# Side-chain swaps in a nanobody against a DUF3303 protein

The target is a bacterial DUF3303 domain-containing protein, possibly one domain of it: MTFLMHWQFKTGYHEQAARRFMSTGAPMPEGCSSWTRYHAPGSVEGWIIVETDDAGVCYEHAAEWAEFLNWTVTPVFPDEQAGALISKVYS

The starting binder is a nanobody (VHH), numbered sequentially along its chain: EVQLLESGGGEVQPGGSLRLSCAASGFTFSDAWMSWYRQAPGKQREWVSTITSSGGTLYAESVKGRFTISRDNAKNTLYLQMSSLRAEDTAVYYCAKLNVGGIHDKGEPGIYWGQGTLVTVKP

Predicted complex (target, then binder):
């Protein structure tokens, strides 16, 4: 399953979050098959595209970083999956 | 399959210098973010420095200005040049591969660790 994780820096935590990212690489927890991270300018917000069969990895990652970051986690669907579901719903 | 082998540790007098090396294999070294960590007796492992795939560097405040991280992508080798060594720098130093995700960081999430090399700064 694909999730879009969206973060924003909490006010006053920019340097702390950046330094933690540089020191750890901010890896996803075990149970994630792949992820790709994109930063807006200044890393003040960003997005992670996460592939996992366990949404709990998104919870764990967001909780691990919750001191520094506000999160929104949204399940997302590529066109093939969306098309199949649209066909089912509106048949 | 990720293999990291540190070398260059040893005993040194205060104010002395050492150069640590880490031979890497089992991944595309030039794409990886690499770090040094250290663990003093009775303490938790602590971060020392990171070098990104593009050569950007960051240091822990305790070593800034005294240690230099570098990489040689042709030799798949990470380095830590340590100078102005102090007794508090005594530790086992670990080479680490970070997993930042994306197309170049396939495999299990987490940090991959070497076996460590001991640095002792005599009191």

The site runs from a target helix (Arg19 to Thr24) through a loop beginning at Gly25 to a strand bearing Trp35. Binder Trp33, Trp47, Thr50 and Leu58 cover the helix, while binder Tyr37 and Thr50 hydrogen-bond to its backbone. In CDR3, the binder's third variable loop, Leu98 and Val100 rest against target Gly25, and Gly102 pairs its backbone with that of target Trp35. Nothing here is measured: all structures and outcomes are computed predictions.

## Round 1

The first entry is Tyr59 to Asn, Leu98 to Arg and Asn99 to Phe; relative to the starting design, predicted binding deteriorates sharply. Originally, the Tyr59 backbone hydrogen-bonds to target Arg19, Leu98 covers target Thr24 and Gly25, and Asn99 only grazes the site. The variant cannot be placed reliably. A charge at position 98 may be costly to bury, but no swap is isolated, and the start remains the running best.

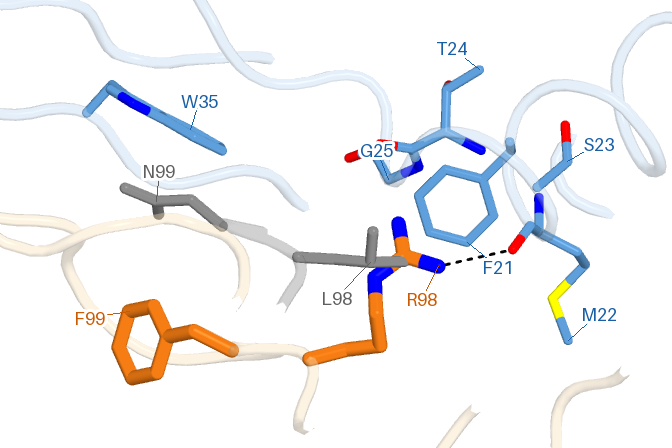
Leu98 to Arg and Asn99 to Phe near target Phe21 to Gly25 and Trp35, with old side chains gray, new ones orange and target residues blue. The close-ups each come from a single predicted structure, whose polar contacts are dashed; some don't hold up in repeat predictions, and the text doesn't count them.

## Round 2

Given Val100 to Met, the model would expect essentially unaltered binding. The longer side chain keeps valine's contact with target Gly25 and reaches target Trp35, to which its backbone also hydrogen-bonds. Binder Glu61 gains a salt bridge to target Arg19, while Leu98 slips off target Gly25. The added contacts bring no clear benefit, so Val100 stays.

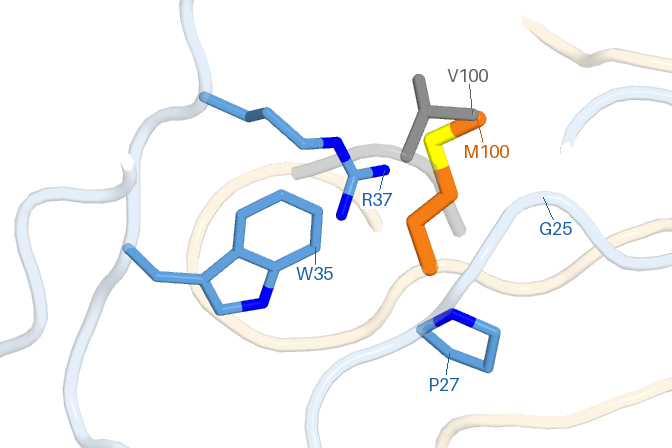
Val100 to Met beside target Gly25, Pro27, Trp35 and Arg37.

## Round 3

Consider Leu98 to Phe, which is predicted to worsen binding greatly. Leucine fits against target Thr24 and Gly25, whereas the variant has no dependable binding position. Both side chains are hydrophobic, so the ring's shape may be the difficulty in this particular sequence. The swap is dropped.

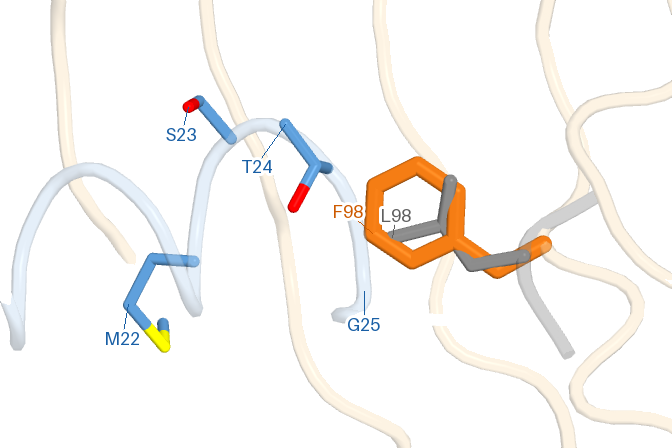
Leu98 to Phe beside target Met22 to Gly25.

## Round 4

Judged against the running best, the variant with Leu58 to Ala, Ile103 to Glu and His104 to Gln has a looser predicted hold. Leu58, in CDR2, lies against target Arg19 and Met22, while Ile103 and His104 make no lasting contact. The new complex is too uncertain to show which swap matters, and the variant is set aside.

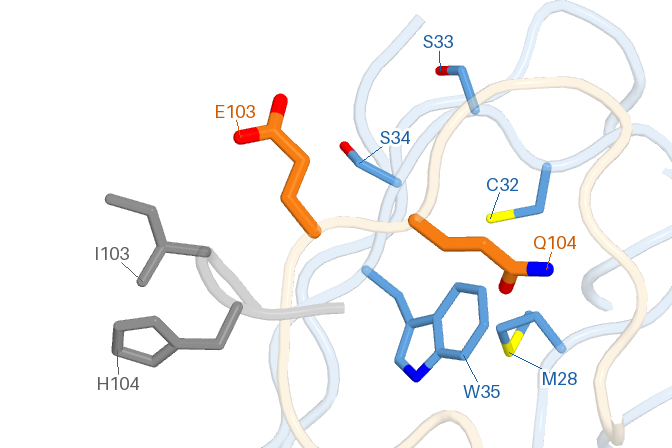
Ile103 to Glu and His104 to Gln, overlaid on the earlier pose, near target Met28 and Cys32 to Trp35.

## Round 5

The entry here is Leu98 to Val, Asn99 to Leu and Gly101 to Ala; relative to the running best, modelled binding deteriorates severely. Valine shortens the side chain that reaches target Thr24 and Gly25, and alanine restricts a flexible glycine that skims target Trp35. Either could disturb CDR3, but no trustworthy complex emerges to confirm it. The start is retained.

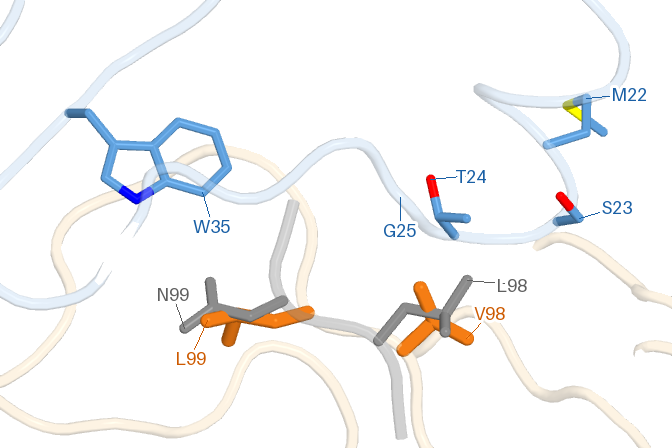
Leu98 to Val and Asn99 to Leu near target Met22 to Gly25 and Trp35.

## Round 6

Given Val100 to Met, Ile103 to Glu and His104 to Gln, the model would expect improved binding. Where valine meets only target Gly25, Met100 also leans on target Trp35, and its backbone hydrogen-bonds to target Met28 and Trp35. Two previously idle positions now engage the strand: Glu103 pairs backbones with target Ser33, and Gln104 lies against target Trp35 and hydrogen-bonds to its backbone.

Since Met100 alone is neutral, the gain appears to need one or both of the other swaps. It comes despite binder Glu61 approaching the like charge of target Glu15. All three swaps enter the running best.

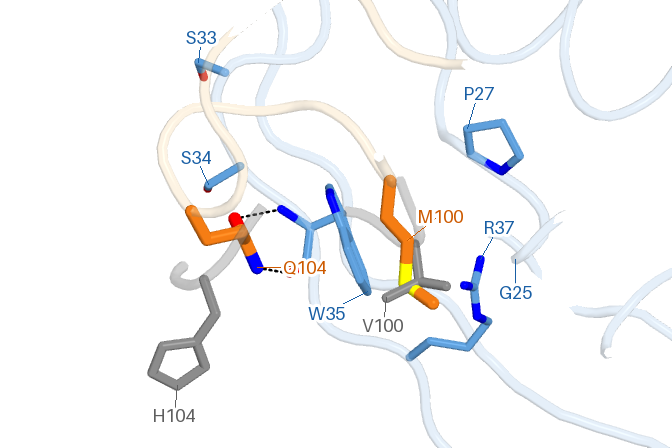
Val100 to Met and His104 to Gln near target Gly25, Pro27 and Ser33 to Trp35, with the old binder overlaid on the new pose.

## Round 7

Consider Thr50 to Val, which tends to weaken binding in the model. Valine is about the size of threonine and still touches target Met22, but it lacks the hydroxyl that hydrogen-bonds to that residue's backbone. This lost bond is the likely cause, and Thr50 is kept.

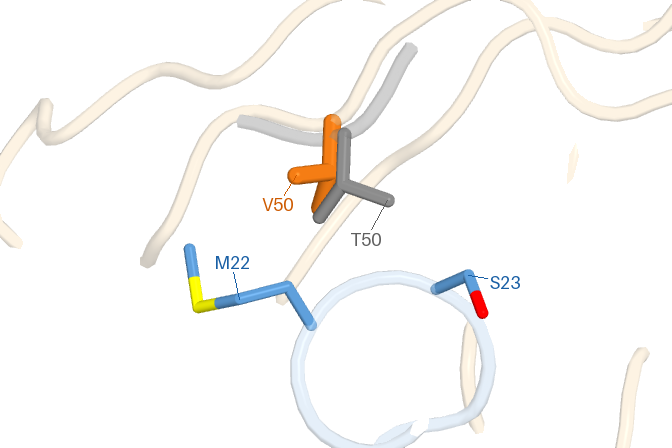
Thr50 to Val beside target Met22 and Ser23.

## Round 8

Judged against the running best, the variant with Trp33 to Tyr, Leu98 to Glu and Met100 to Trp has a far looser computed hold. The swaps shrink the ring covering target Phe21 and Met22, put a charge where leucine meets target Ser23 to Gly25, and add bulk by target Trp35. Any of these might spoil the fit, but the variant's placement is unresolved. None is carried forward.

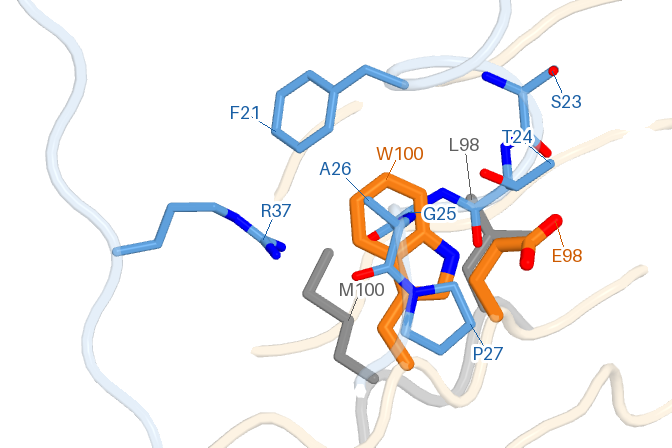
Met100 to Trp and Leu98 to Glu, overlaid on the earlier pose, near target Phe21, Ser23 to Pro27 and Arg37.

## Round 9

The next entry is Met100 to Val; relative to the running best, predicted binding deteriorates. Valine retains the contact with target Gly25 but loses those with target Trp35 and Met28. This reversal isolates Met100, which stays: with Glu103 and Gln104 present, its longer reach appears to matter.

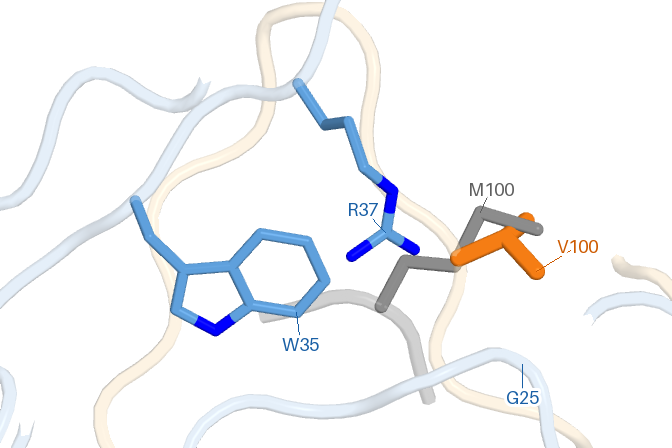
Met100 to Val near target Gly25, Trp35 and Arg37, with the old binder overlaid on the new pose.

## Round 10

Given Leu58 to Trp, Gly102 to Val and Glu103 to Leu, the model would expect greatly diminished binding. Tryptophan may crowd target Arg19 and Met22, where leucine fits. Replacing glycine, which brushes the target strand, may distort the backbone that lets Glu103 bond to target Ser33. Without a credible complex both ideas remain conjecture, and the running best stands.

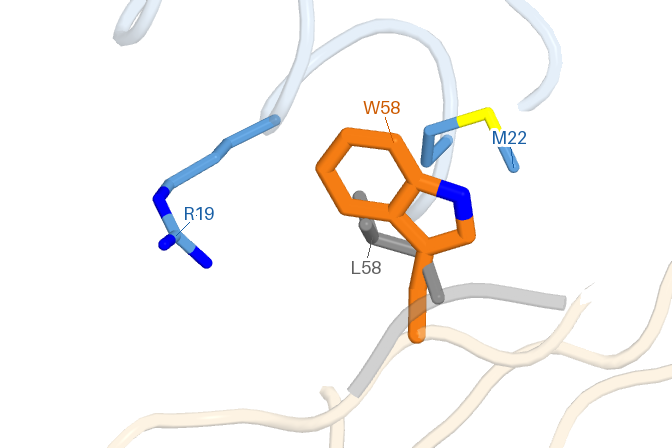
Leu58 to Trp beside target Arg19 and Met22.

## Round 11

Consider Asp31 to Glu, Met100 to Val and Glu103 to Lys, which together worsen predicted binding. Position 31 has no stable contact in either form. Lys103 rests on target Ser34 in place of the backbone bond to target Ser33, and Val100 again reaches only target Gly25. Round 9 suggests that losing methionine could be enough to explain the decline. The swaps are discarded.

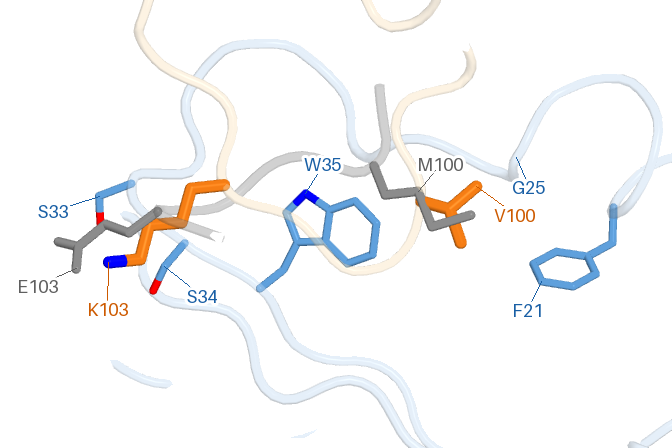
Met100 to Val and Glu103 to Lys near target Phe21, Gly25 and Ser33 to Trp35, with the old binder overlaid on the new pose.

## Round 12

Judged against the running best, the Thr50 to His variant's modelled hold is much looser. Threonine both touches and hydrogen-bonds to target Met22, whereas the histidine variant finds no settled position. The milder loss with valine suggests that size matters here as well as the hydroxyl. Thr50 remains.

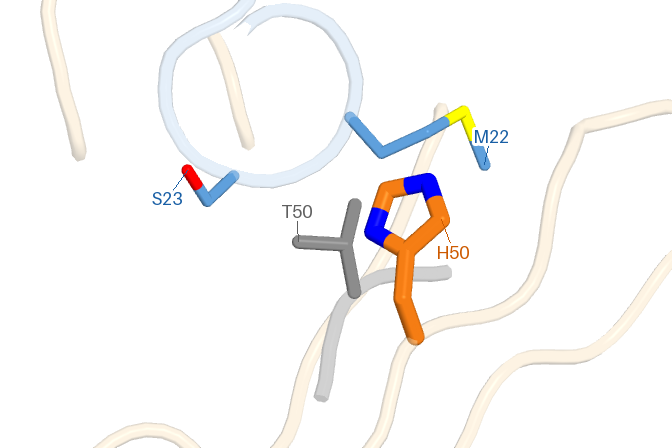
Thr50 to His beside target Met22 and Ser23.

## Round 13

This entry combines Asp31 to Ser, Asn99 to Gln and Met100 to Val; relative to the running best, computed binding deteriorates. Position 31 stays uninvolved and position 99 peripheral. Glu103 gains contact with target Ser34 and Gln104 a hydrogen bond to target Trp35, but these apparently cannot replace methionine's links to target Met28 and Trp35. The running best is unchanged.

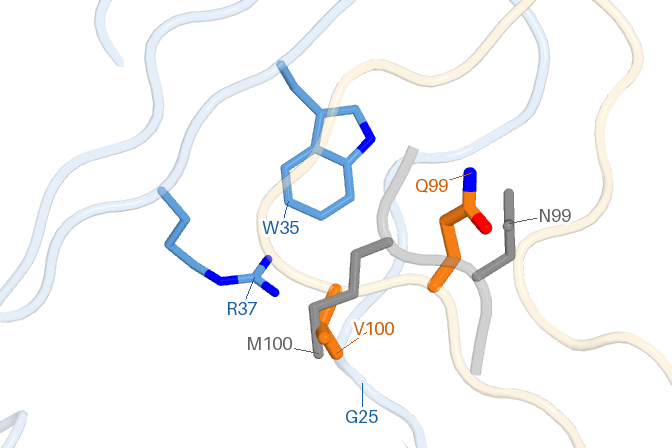
Met100 to Val and Asn99 to Gln near target Gly25, Trp35 and Arg37, with the old binder overlaid on the new pose.

## Round 14

Given Met100 to Lys, the model would expect sharply diminished binding. Lysine gives up methionine's contacts with target Gly25 and Met28 and only grazes target Trp35, although Gly102 and Gln104 gain hydrogen bonds to that residue. Lysine is also long and flexible, so its charge is the probable liability. Met100 is kept.

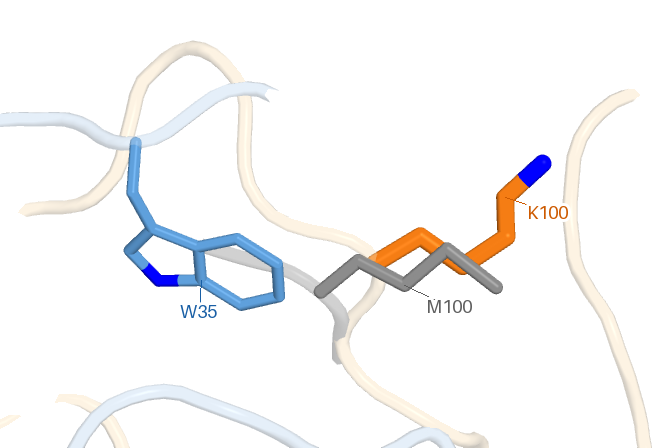
Met100 to Lys beside target Trp35, with the old binder overlaid on the new pose.

## Round 15

Consider Leu58 to Ala, which is predicted to improve binding. Alanine keeps leucine's contact with target Met22 but lets go of target Arg19, and Leu98 loses touch with target Gly25. These contacts do not explain the gain. Ala58 joins the running best, which now differs from the unsuccessful round 4 variant only by Met100.

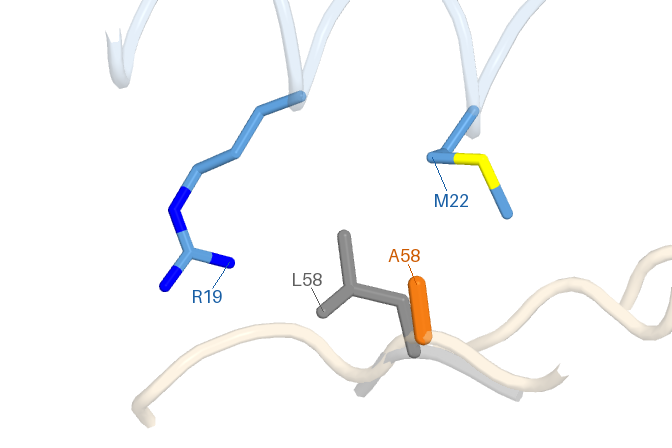
Leu58 to Ala beside target Arg19 and Met22.

## Round 16

Judged against the running best, the variant with Thr52 to Val, Leu98 to Arg and Gln104 to Arg has a far looser expected hold. Thr52 only skims target Met22, but Leu98 covers target Ser23 and Thr24, and Gln104 bonds to target Trp35. Large, charged arginines may suit neither spot, though the variant yields no reliable complex to inspect. It is not adopted.

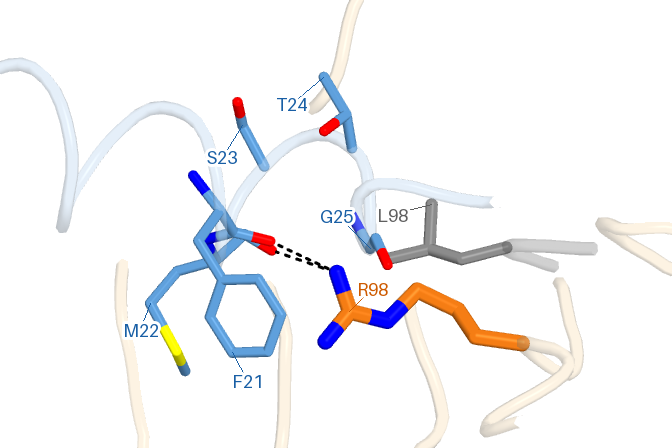
Leu98 to Arg beside target Phe21 to Gly25.

## Round 17

The entry here is Leu98 to Phe, Asp105 to Lys and Glu108 to Asp; relative to the running best, predicted binding improves. Phe98 extends leucine's coverage of target Ser23 and Thr24 to Gly25. The shorter Asp108 no longer sits near target Glu30, possibly easing repulsion, while position 105 still makes no lasting contact.

Met100 gains contact with target Phe21, Gln104 meets target Cys32, and Gly102 pairs backbones with target Trp35. In exchange, Thr50 no longer presses against target Met22, Glu61 loses a salt bridge to target Arg19, and Met100 loses its bond to target Met28.

Phe98 fares badly alone in round 3, so its acceptance probably depends on the accompanying or earlier swaps. All three are kept, with none credited individually.

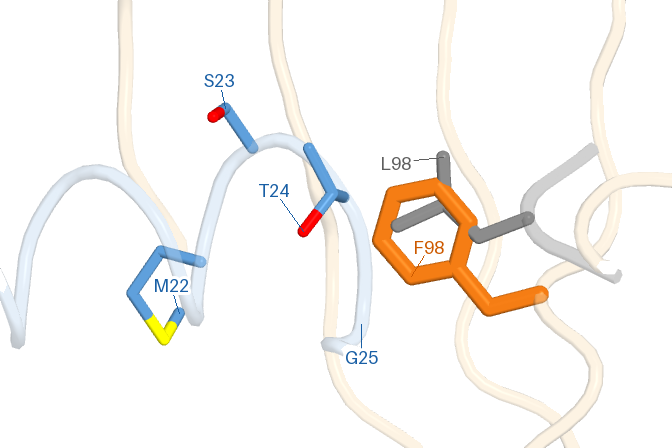
Leu98 to Phe beside target Met22 to Gly25.

## The resulting design

The best design overall comes from round 17: EVQLLESGGGEVQPGGSLRLSCAASGFTFSDAWMSWYRQAPGKQREWVSTITSSGGTAYAESVKGRFTISRDNAKNTLYLQMSSLRAEDTAVYYCAKFNMGGEQKKGDPGIYWGQGTLVTVKP

It carries Ala58, Phe98, Met100, Glu103, Gln104, Lys105 and Asp108. It is predicted to bind far better than the start, with a confidently modelled interface.

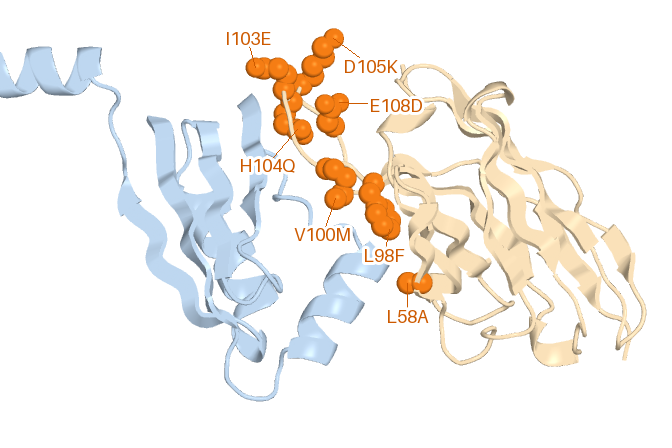
The final complex, with the target pale blue, the binder pale orange and side chains that differ from the start as orange spheres.

## What this target wants from a binder

At the target helix, the favored design retains aromatic cover from binder Trp33 and Trp47 and a hydrogen bond from Tyr37, though none is tested alone. The predictions favor the small, hydroxyl-bearing threonine at binder position 50 and, with Met100, Glu103 and Gln104 in place, alanine over leucine at 58.

Around target Gly25, they favor hydrophobic CDR3 side chains: methionine at 100, and leucine or, in the final context, phenylalanine at 98. Along the target strand, they favor backbone pairing through binder Gly102 and Gln104, with the neutral glutamine lying against target Trp35.

The predictions argue most directly against histidine or valine at binder position 50, lysine at 100, and a return to Val100 once Glu103 and Gln104 are present. Charge at 98 also looks best avoided, although it appears only alongside other swaps.